Mutational analysis of an antibody Fv modelled against a glutaredoxin domain-containing protein

Target, a glutaredoxin domain-containing protein from the Microgenomates group: MVTIYQGEWCPYCKHVRDWIAENLNDIPLVFISVPHDRSERIKLKEISGQVFVPTLIDEETKTIIPDDDDKIIEYLSKKFRDKSPESRDKEFKEGDSRSIT

Starting Fv: VH: DVQLQESGPSLVKPSQTLSLTCSVTGDSTSSGEWSWIRKFPGNRLEYMGYVHEGDGTDYNPSLKSRISITRDTSKNQYYLDLNSVTTEDTATYYCANLRRGYWGQGTLVTVSA VL: DIVLTQSPATLSVTPGNSVSLSCRASQSVSSLLHWYQQKSHESPRLLIKFASTRVSGIPSRFSGSGSGTDFTLSINSVETEDFGMYFCQQRLDELFTFGGGTKLEIK

This is the structural model for those sequences.
């Protein structure tokens, strides 16, 4: 399960949400909204050791990507888009199975 | 591309308020995190605080009683007010977006009678 | 407060040689540590973010390593343009702090 701590008002979080809306289909993701006041983000600090958003947590791989919308997008692309049949077929050329997005 | 420029007085008397302006071009102050940092004589850097969208602020606790960071998105500017200055506040002041790595050129402010 | 201690305070090097600059944190900052360069009369420039990720446009001779409390900035084959101050900065908590800096100067 992939969880993204975020705020609706945060432009870096919006960057991640917009990318997800345009690039992923039928992928279950959990979004947790954090308070504006960073001192009140107690769960986020406990889980990730820091208070900034967006923060991705993947329980299956034990991955934590704190405070980096670009790395979060790269991670989501590699985990969900590069392995999709459509993405793999578009990137496939004579044995090359890696995708760049 | 993105430019930040500090402006304000270079000399301030003790007990007065130091007021600085950061003018931003190439990016919008309506979102993101907009910071003030200062460098003391002797090259010590101190984070002072920032303002983010929704006009929420986060200040260095050592300055919390004297600092205010505000913005005016219609002018694409943000501001530092530091009250009750002493000679210990003499420093080069930078505006910055630390997340994106943008810094102004810095402005020296001397606090002297 | 998270204190960042940089060593050495001054490092003299002949261009072409390689150097390593140390930053030690008073408590774990995970990988949430950045490196800046500041040349005379210039603003700081971000070199390395998140301990090891080189910023676009930064020469490959710069690299960062470490996690937790011990971090290193390495410069392979120092060039004359590399002389100046180097600062580490942590972004773990609301109160960002900077190290005291290392001055890199020509030997």
């Amino acid at each position: 399960m992939v969880t993204i701590y975020q705020g609706e008002w945060c432009p870096y979080c919006k960057h991640v949400r917009d990318w997800i809306a345009e690039n992923l289909n039928d992928i279950p993701l959990v979004f947790i909204s954090v308070p504006h006041d960073r001192s009140e983000r107690i769960k986020l600090k406990e889980i990730s050791g820091q208070v900034f958003v967006p923060t991705l947590i993947d329980e299956e791989t034990k991955t934590i990507i704190p405070d980096d919308d670009d790395k979060i997008i790269e991670y989501l692309s590699k985990k969900f888009r590069d392995k999709s049949p459509e993405s793999r077929d578009k990137e496939f050329k004579e044995g090359d199975s890696r995708s760049i997005t | 591309d993105v430019q930040l420029q500090e402006s304000g007085p270079s000399l301030v008397k003790p007990s007065q308020t130091l007021s600085l302006t950061c003018s931003v071009t190439g990016d919008s102050t309506s979102s993101g995190e907009w910071s003030w940092i200062r460098k003391f004589p002797g090259n010590r850097l101190e984070y002072m605080g920032y303002v983010h969208e929704g006009d929420g602020t986060d200040y260095n606790p050592s300055l919390k009683s004297r600092i205010s960071i505000t913005r005016d998105t219609s002018k694409n500017q943000y501001y530092l007010d530091l009250n009750s200055v002493t000679t210990e506040d003499t420093a080069t002041y930078y505006c910055a977006n630390l997340r994106r790595g943008y810094w102004g050129q810095g402005t020296l402010v001397t606090v002297s009678a | 407060d998270i204190v960042l201690t940089q060593s050495p305070a001054t490092l003299s090097v002949t261009p072409g040689n390689s150097v390593s600059l140390s930053c030690r944190a008073s408590q774990s900052v995970s990988s949430l540590l950045h490196w800046y360069q500041q040349k005379s009369h210039e603003s700081p420039r971000l070199l390395i973010k998140f301990a090891s990720t080189r910023v676009s446009g930064i020469p490959s001779r710069f690299s960062g390593s470490g996690s937790g409390t011990d971090f290193t900035l390495s410069i392979n084959s120092v060039e004359t343009e590399d002389f100046g101050m180097y600062f580490c900065q942590q972004r773990l908590d609301e109160l960002f702090t900077f190290g005291g800096g290392t001055k890199l100067e020509i030997k």

The site spans target loops and helices and includes a ring-rich patch (Trp9, Pro11, Tyr12), the polar segment His36 to Ser39, the stretch from Ser48 to Pro54, and an acidic run, Asp67 to Asp70. Initially, heavy-chain Glu33 pairs with target Arg38, while heavy-chain Arg99 and light-chain Arg91 engage the acidic run. Residues are numbered sequentially along each chain rather than by an antibody scheme. All structures and outcomes here are computed predictions, untested by experiment.

1. The model suggests that light-chain D93V leaves affinity about where it was. In CDR-L3, Asp93 forms a salt bridge with target Lys45, whereas valine only grazes target Phe52. The ion pair therefore seems to contribute little, and the starting Fv remains the parent sequence.

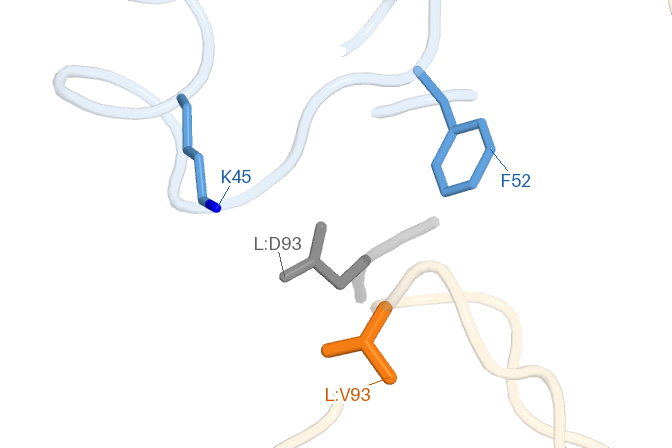
Light-chain D93V with target Lys45 and Phe52, showing the old side chain in gray, the new one in orange and target residues in blue. In every panel, a dashed line is a polar contact in that particular model; the description keeps to bonds found in a majority of the models.

2. Here heavy-chain E33Y with light-chain E94H lowers predicted binding. Glu33 in CDR-H1 forms a salt bridge with target Arg38, which Glu94 in CDR-L3 brushes. Neither replacement can be placed reliably. Removing two acids near an arginine plausibly costs electrostatic attraction, but the effects cannot be separated. Both mutations are discarded.

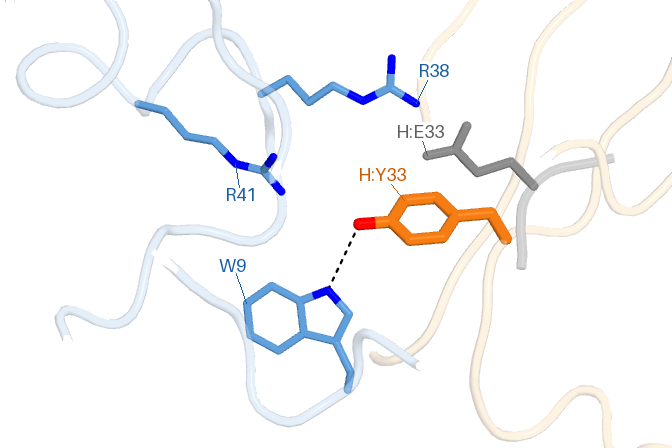
Heavy-chain E33Y with target Trp9, Arg38 and Arg41.

3. If the binder undergoes light-chain F50M, the complex is expected to form about as readily. Methionine at this CDR-L2 position rests against target Asp67 and Asp68, as phenylalanine does, and neither offers the acids a hydrogen-bond donor. The parent sequence is unchanged.

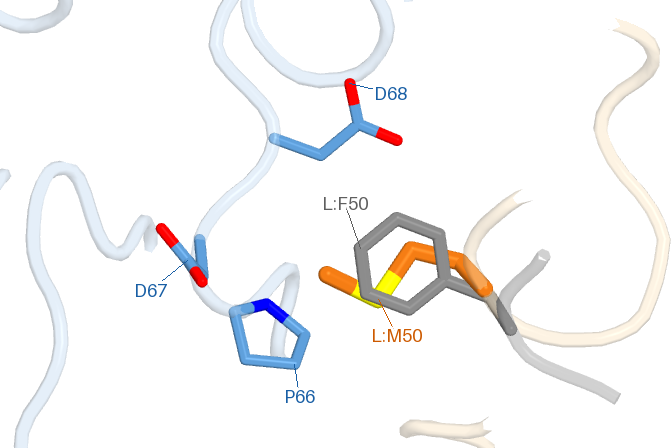
Light-chain F50M with target Pro66, Asp67 and Asp68.

4. Benchmarked against the parent sequence, the light-chain E94S candidate ranks about equally for predicted binding. The shorter serine gives up a marginal contact with target Arg38 and is not retained. This tolerance hints that the loss in candidate 2 arises at heavy-chain position 33, although a penalty from histidine remains possible.

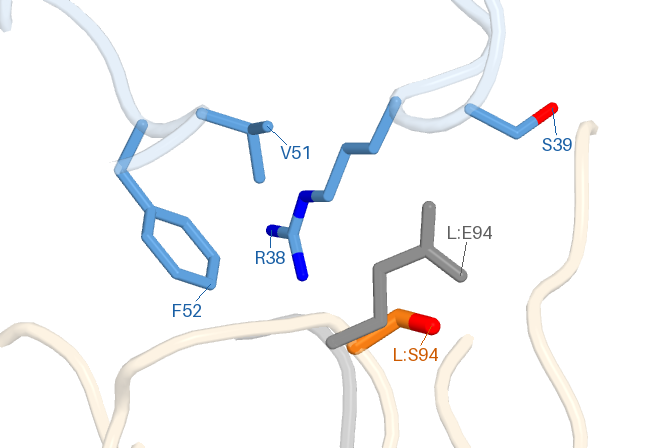
Light-chain E94S with target Arg38, Ser39, Val51 and Phe52.

5. The model suggests that heavy-chain G56Y leaves affinity higher than before. Gly56 in CDR-H2 makes no persistent contact, while tyrosine lies against target His36 and Asp37. The added packing probably outweighs any repulsion from light-chain Arg91, which now sits near target Arg38. The mutation is carried forward.

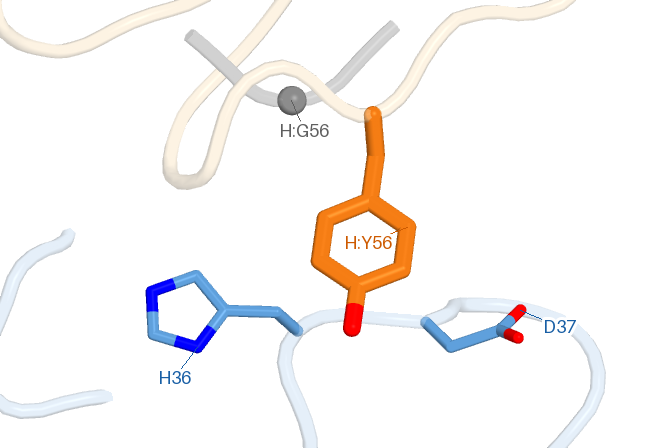
Heavy-chain G56Y with target His36 and Asp37.

6. Here light-chain D93S raises predicted binding. In the current parent sequence, Asp93 no longer holds a stable target contact, and serine only skims target Phe52, much as valine does in candidate 1. Heavy-chain Glu53 gains packing against target His36, but the local contacts do not explain the improvement. Ser93 is kept.

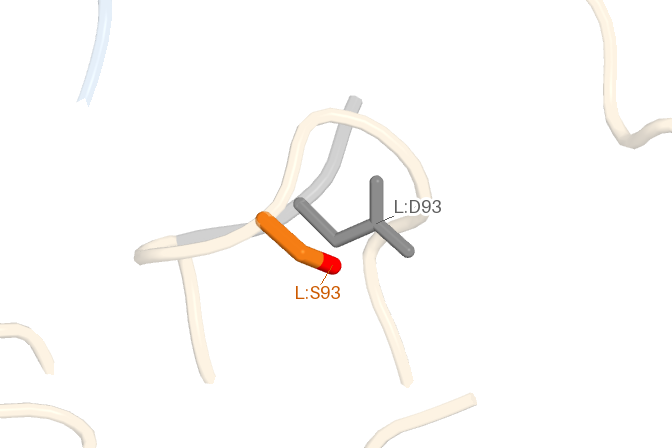
Light-chain D93S, with no target residue near enough to be drawn.

7. If the binder undergoes light-chain S30Q and F50Y, the complex is expected to form more readily. In CDR-L1, Gln30 reaches the backbone of target Ser48 with a hydrogen bond, where serine has no lasting contact. Tyr50 preserves the packing against target Asp67 and Asp68 and adds hydrogen bonds to the side chain and backbone of Asp67, consistent with its new hydroxyl. Heavy-chain Glu53 loses its contact with target His36. Either mutation could account for the gain, and both enter the parent sequence.

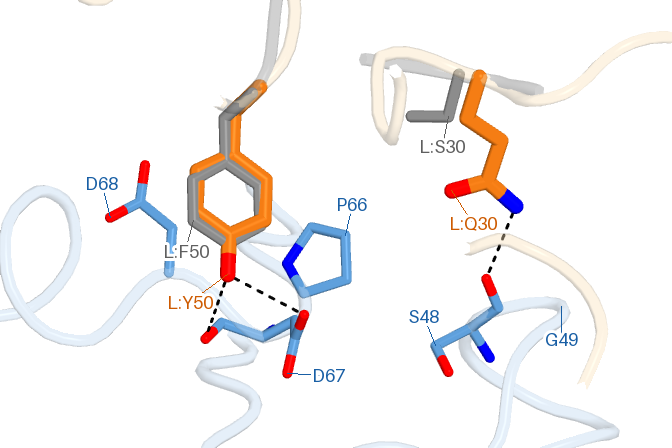
Light-chain F50Y and S30Q with target Ser48, Gly49, Pro66, Asp67 and Asp68.

8. Against the parent sequence, the heavy-chain R100F candidate ranks far lower for predicted binding. Arg100 in CDR-H3 lies against target Tyr12, which phenylalanine scarcely reaches. A long, flexible cation may suit this ring better than a rigid aromatic group does, and its charge may also complement the acidic site. Arginine stays.

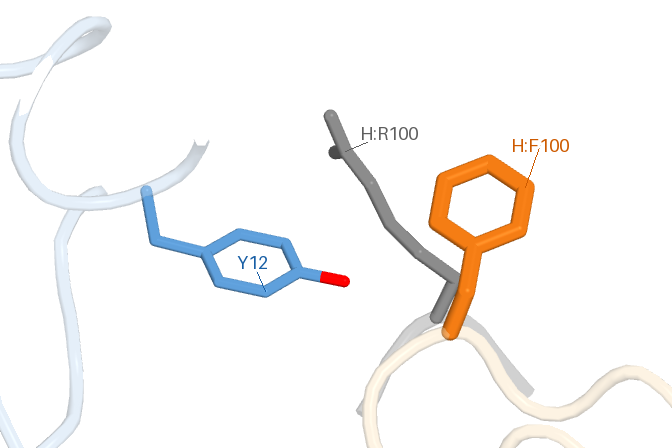
Heavy-chain R100F with target Tyr12.

9. The model suggests that heavy-chain G32D increases affinity. Gly32 in CDR-H1 makes only glancing contact with target Pro11 and Tyr12, whereas aspartate packs against both and hydrogen-bonds to Tyr12. A short acceptor appears to suit this tyrosine, even though heavy-chain Arg99 loses its salt bridge to target Asp69. The mutation is adopted.

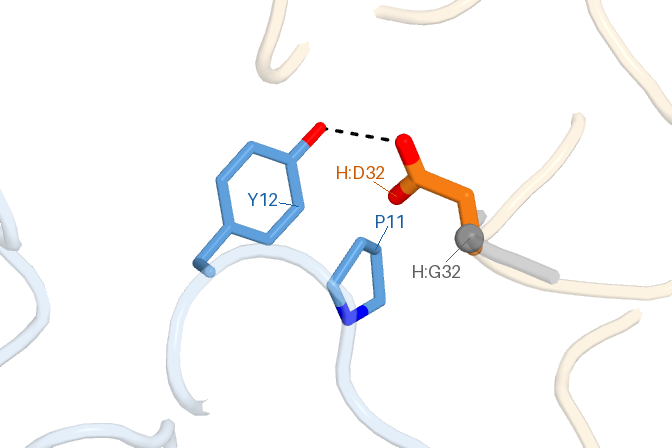
Heavy-chain G32D with target Pro11 and Tyr12.

10. Here heavy-chain H52E with light-chain L33F raises computed binding. In CDR-H2, His52 contacts target Trp9 and Arg38, while glutamate instead packs against target His36 and hydrogen-bonds to it. Light-chain residue 33, in CDR-L1, has no stable target contact in either form. Elsewhere, heavy-chain Arg99 regains its salt bridge to target Asp69, and heavy-chain Tyr50 loses a hydrogen bond to target Arg38. Light-chain Arg91 leaves target Phe52 and the like charge of Arg38. The new polar contact and better charge pairing may explain the gain, but neither mutation is tested alone. Both are retained.

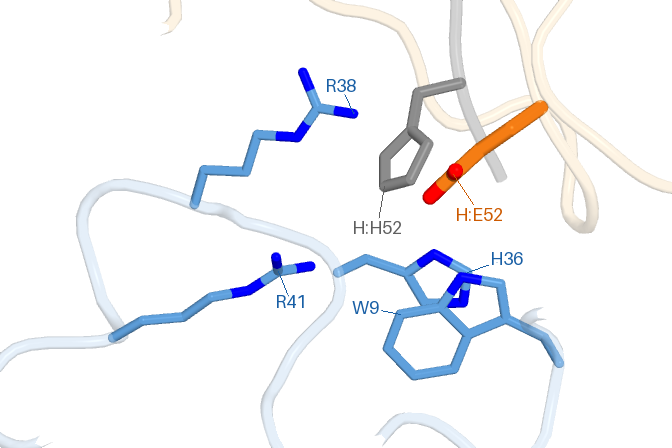
Heavy-chain H52E with target Trp9, His36, Arg38 and Arg41.

11. If the binder undergoes light-chain Y50I, the complex is expected to form less readily. Shorter and lacking a hydroxyl, isoleucine loses both hydrogen bonds to target Asp67 and most of the packing against Asp67 and Asp68. Heavy-chain Arg99 also shifts a hydrogen bond from the backbone of target Asp67 to that of Val53, and light-chain Arg91 returns toward target Arg38 and Phe52. Tyrosine, whose reach and polarity both seem useful, is kept.

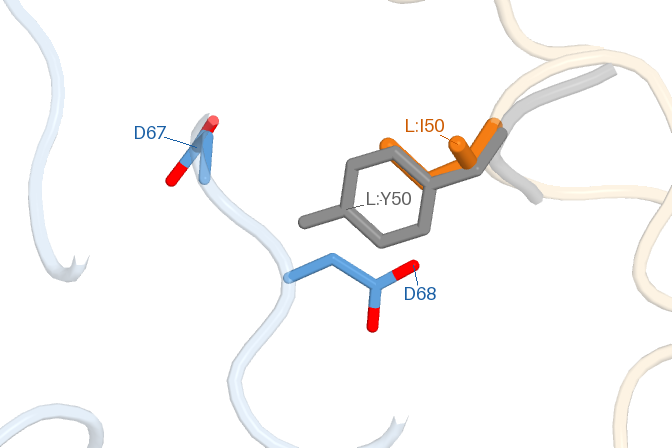
Light-chain Y50I with target Asp67 and Asp68.

12. Compared with the parent sequence, the light-chain L32Y candidate ranks far lower for predicted binding. Both side chains at this CDR-L1 position contact target Gln50 and Pro66. With tyrosine, however, light-chain Gln30 loses its hydrogen bond to target Ser48, light-chain Lys49 its salt bridge to target Asp70, and light-chain Tyr50 its packing against target Asp68. The larger ring probably disturbs the surrounding fit, despite renewed contact between light-chain Arg91 and target Phe52. Leucine stays.

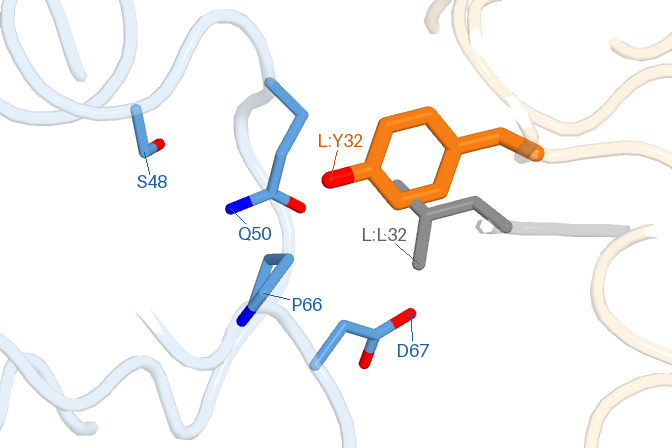
Light-chain L32Y with target Ser48, Gln50, Pro66 and Asp67.

13. The model suggests that heavy-chain E33Q with light-chain Y50R leaves affinity much lower than before. Neutral Gln33 loses the salt bridge to target Arg38, which pairs with heavy-chain Asp58 instead. Arg50 gains a salt bridge to target Asp68 and still bonds to the backbone of target Asp67, but loses the side-chain hydrogen bond and packing there. Heavy-chain Tyr56 and Arg99 and light-chain Leu32 each lose a contact too. The new ion pairs apparently fail to compensate, although the blame cannot be divided between the mutations. Neither is kept.

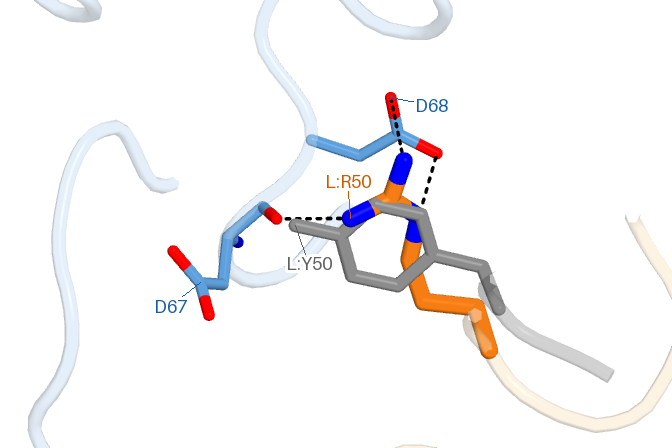
Light-chain Y50R with target Asp67 and Asp68.

14. Here heavy-chain Y56W keeps predicted binding roughly steady. Tryptophan covers the same target residues as tyrosine, His36 and Asp37, suggesting that one ring already supplies the useful packing. The parent sequence keeps tyrosine.

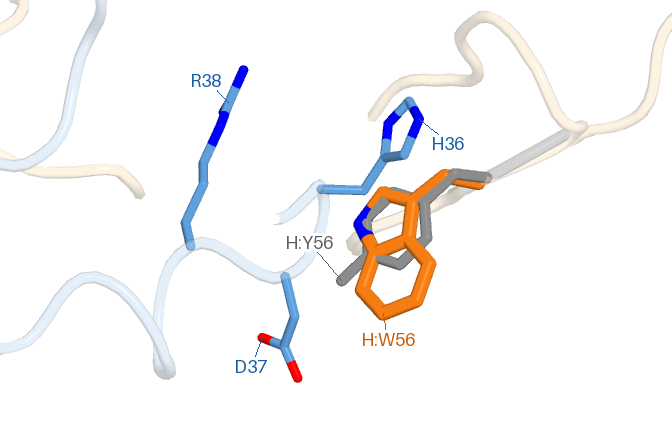
Heavy-chain Y56W with target His36, Asp37 and Arg38.

15. If the binder undergoes light-chain L92F and F96P, the complex is expected to form about as readily. In CDR-L3, Phe92 keeps leucine's contact with target Gln50 and extends to Gly49, while Pro96 forfeits the packing against target Phe52. The effects may cancel, or both may be small. Neither mutation is adopted.

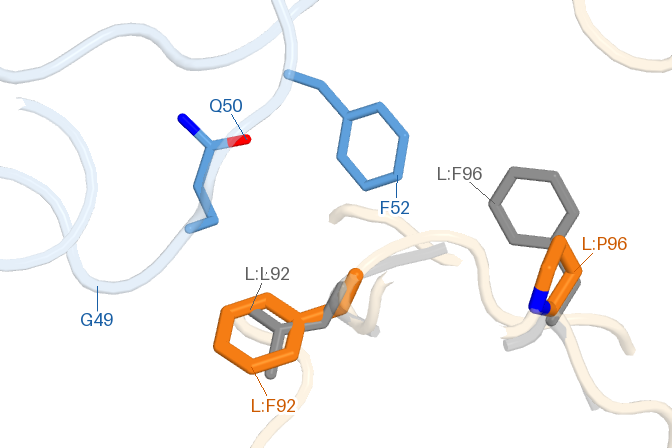
Light-chain L92F and F96P with target Gly49, Gln50 and Phe52.

The best design is candidate 10, which carries heavy-chain G32D, H52E and G56Y and light-chain S30Q, L33F, F50Y and D93S. It ranks far above the starting Fv for predicted binding, and its interface is modelled with confidence.

Final Fv: VH: DVQLQESGPSLVKPSQTLSLTCSVTGDSTSSDEWSWIRKFPGNRLEYMGYVEEGDYTDYNPSLKSRISITRDTSKNQYYLDLNSVTTEDTATYYCANLRRGYWGQGTLVTVSA VL: DIVLTQSPATLSVTPGNSVSLSCRASQSVQSLFHWYQQKSHESPRLLIKYASTRVSGIPSRFSGSGSGTDFTLSINSVETEDFGMYFCQQRLSELFTFGGGTKLEIK

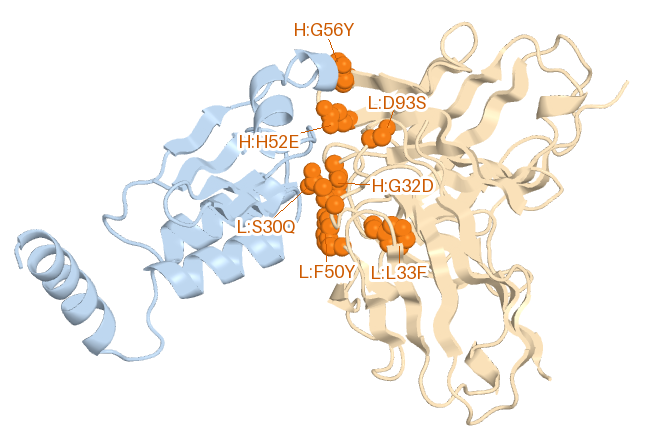
The final complex, with the target in pale blue, the binder in pale orange and side chains that differ from the start as orange spheres.

On the heavy chain, the predictions favor a short acceptor, Asp32, together with Arg100 at target Tyr12, and an aromatic ring at position 56 against target His36 and Asp37. Acids at heavy-chain positions 33 and 52, facing target Arg38 and His36 respectively, also appear favorable, though that evidence comes from paired mutations. The target's acidic run is met by basic side chains (heavy-chain Arg99, light-chain Lys49 and Arg91) and by the hydrogen-bonding ring of light-chain Tyr50. The preferred light chain also has a long polar Gln30 reaching target Ser48, a moderately sized Leu32 against target Gln50 and Pro66, and a small, neutral Ser93.

The predictions disfavor phenylalanine at heavy-chain position 100, tyrosine at light-chain position 32, isoleucine at light-chain position 50 and, less certainly, loss of the charge on heavy-chain Glu33. Added bulk fares best where a small residue leaves target surface unused, and shows no clear benefit where the side chain already packs well.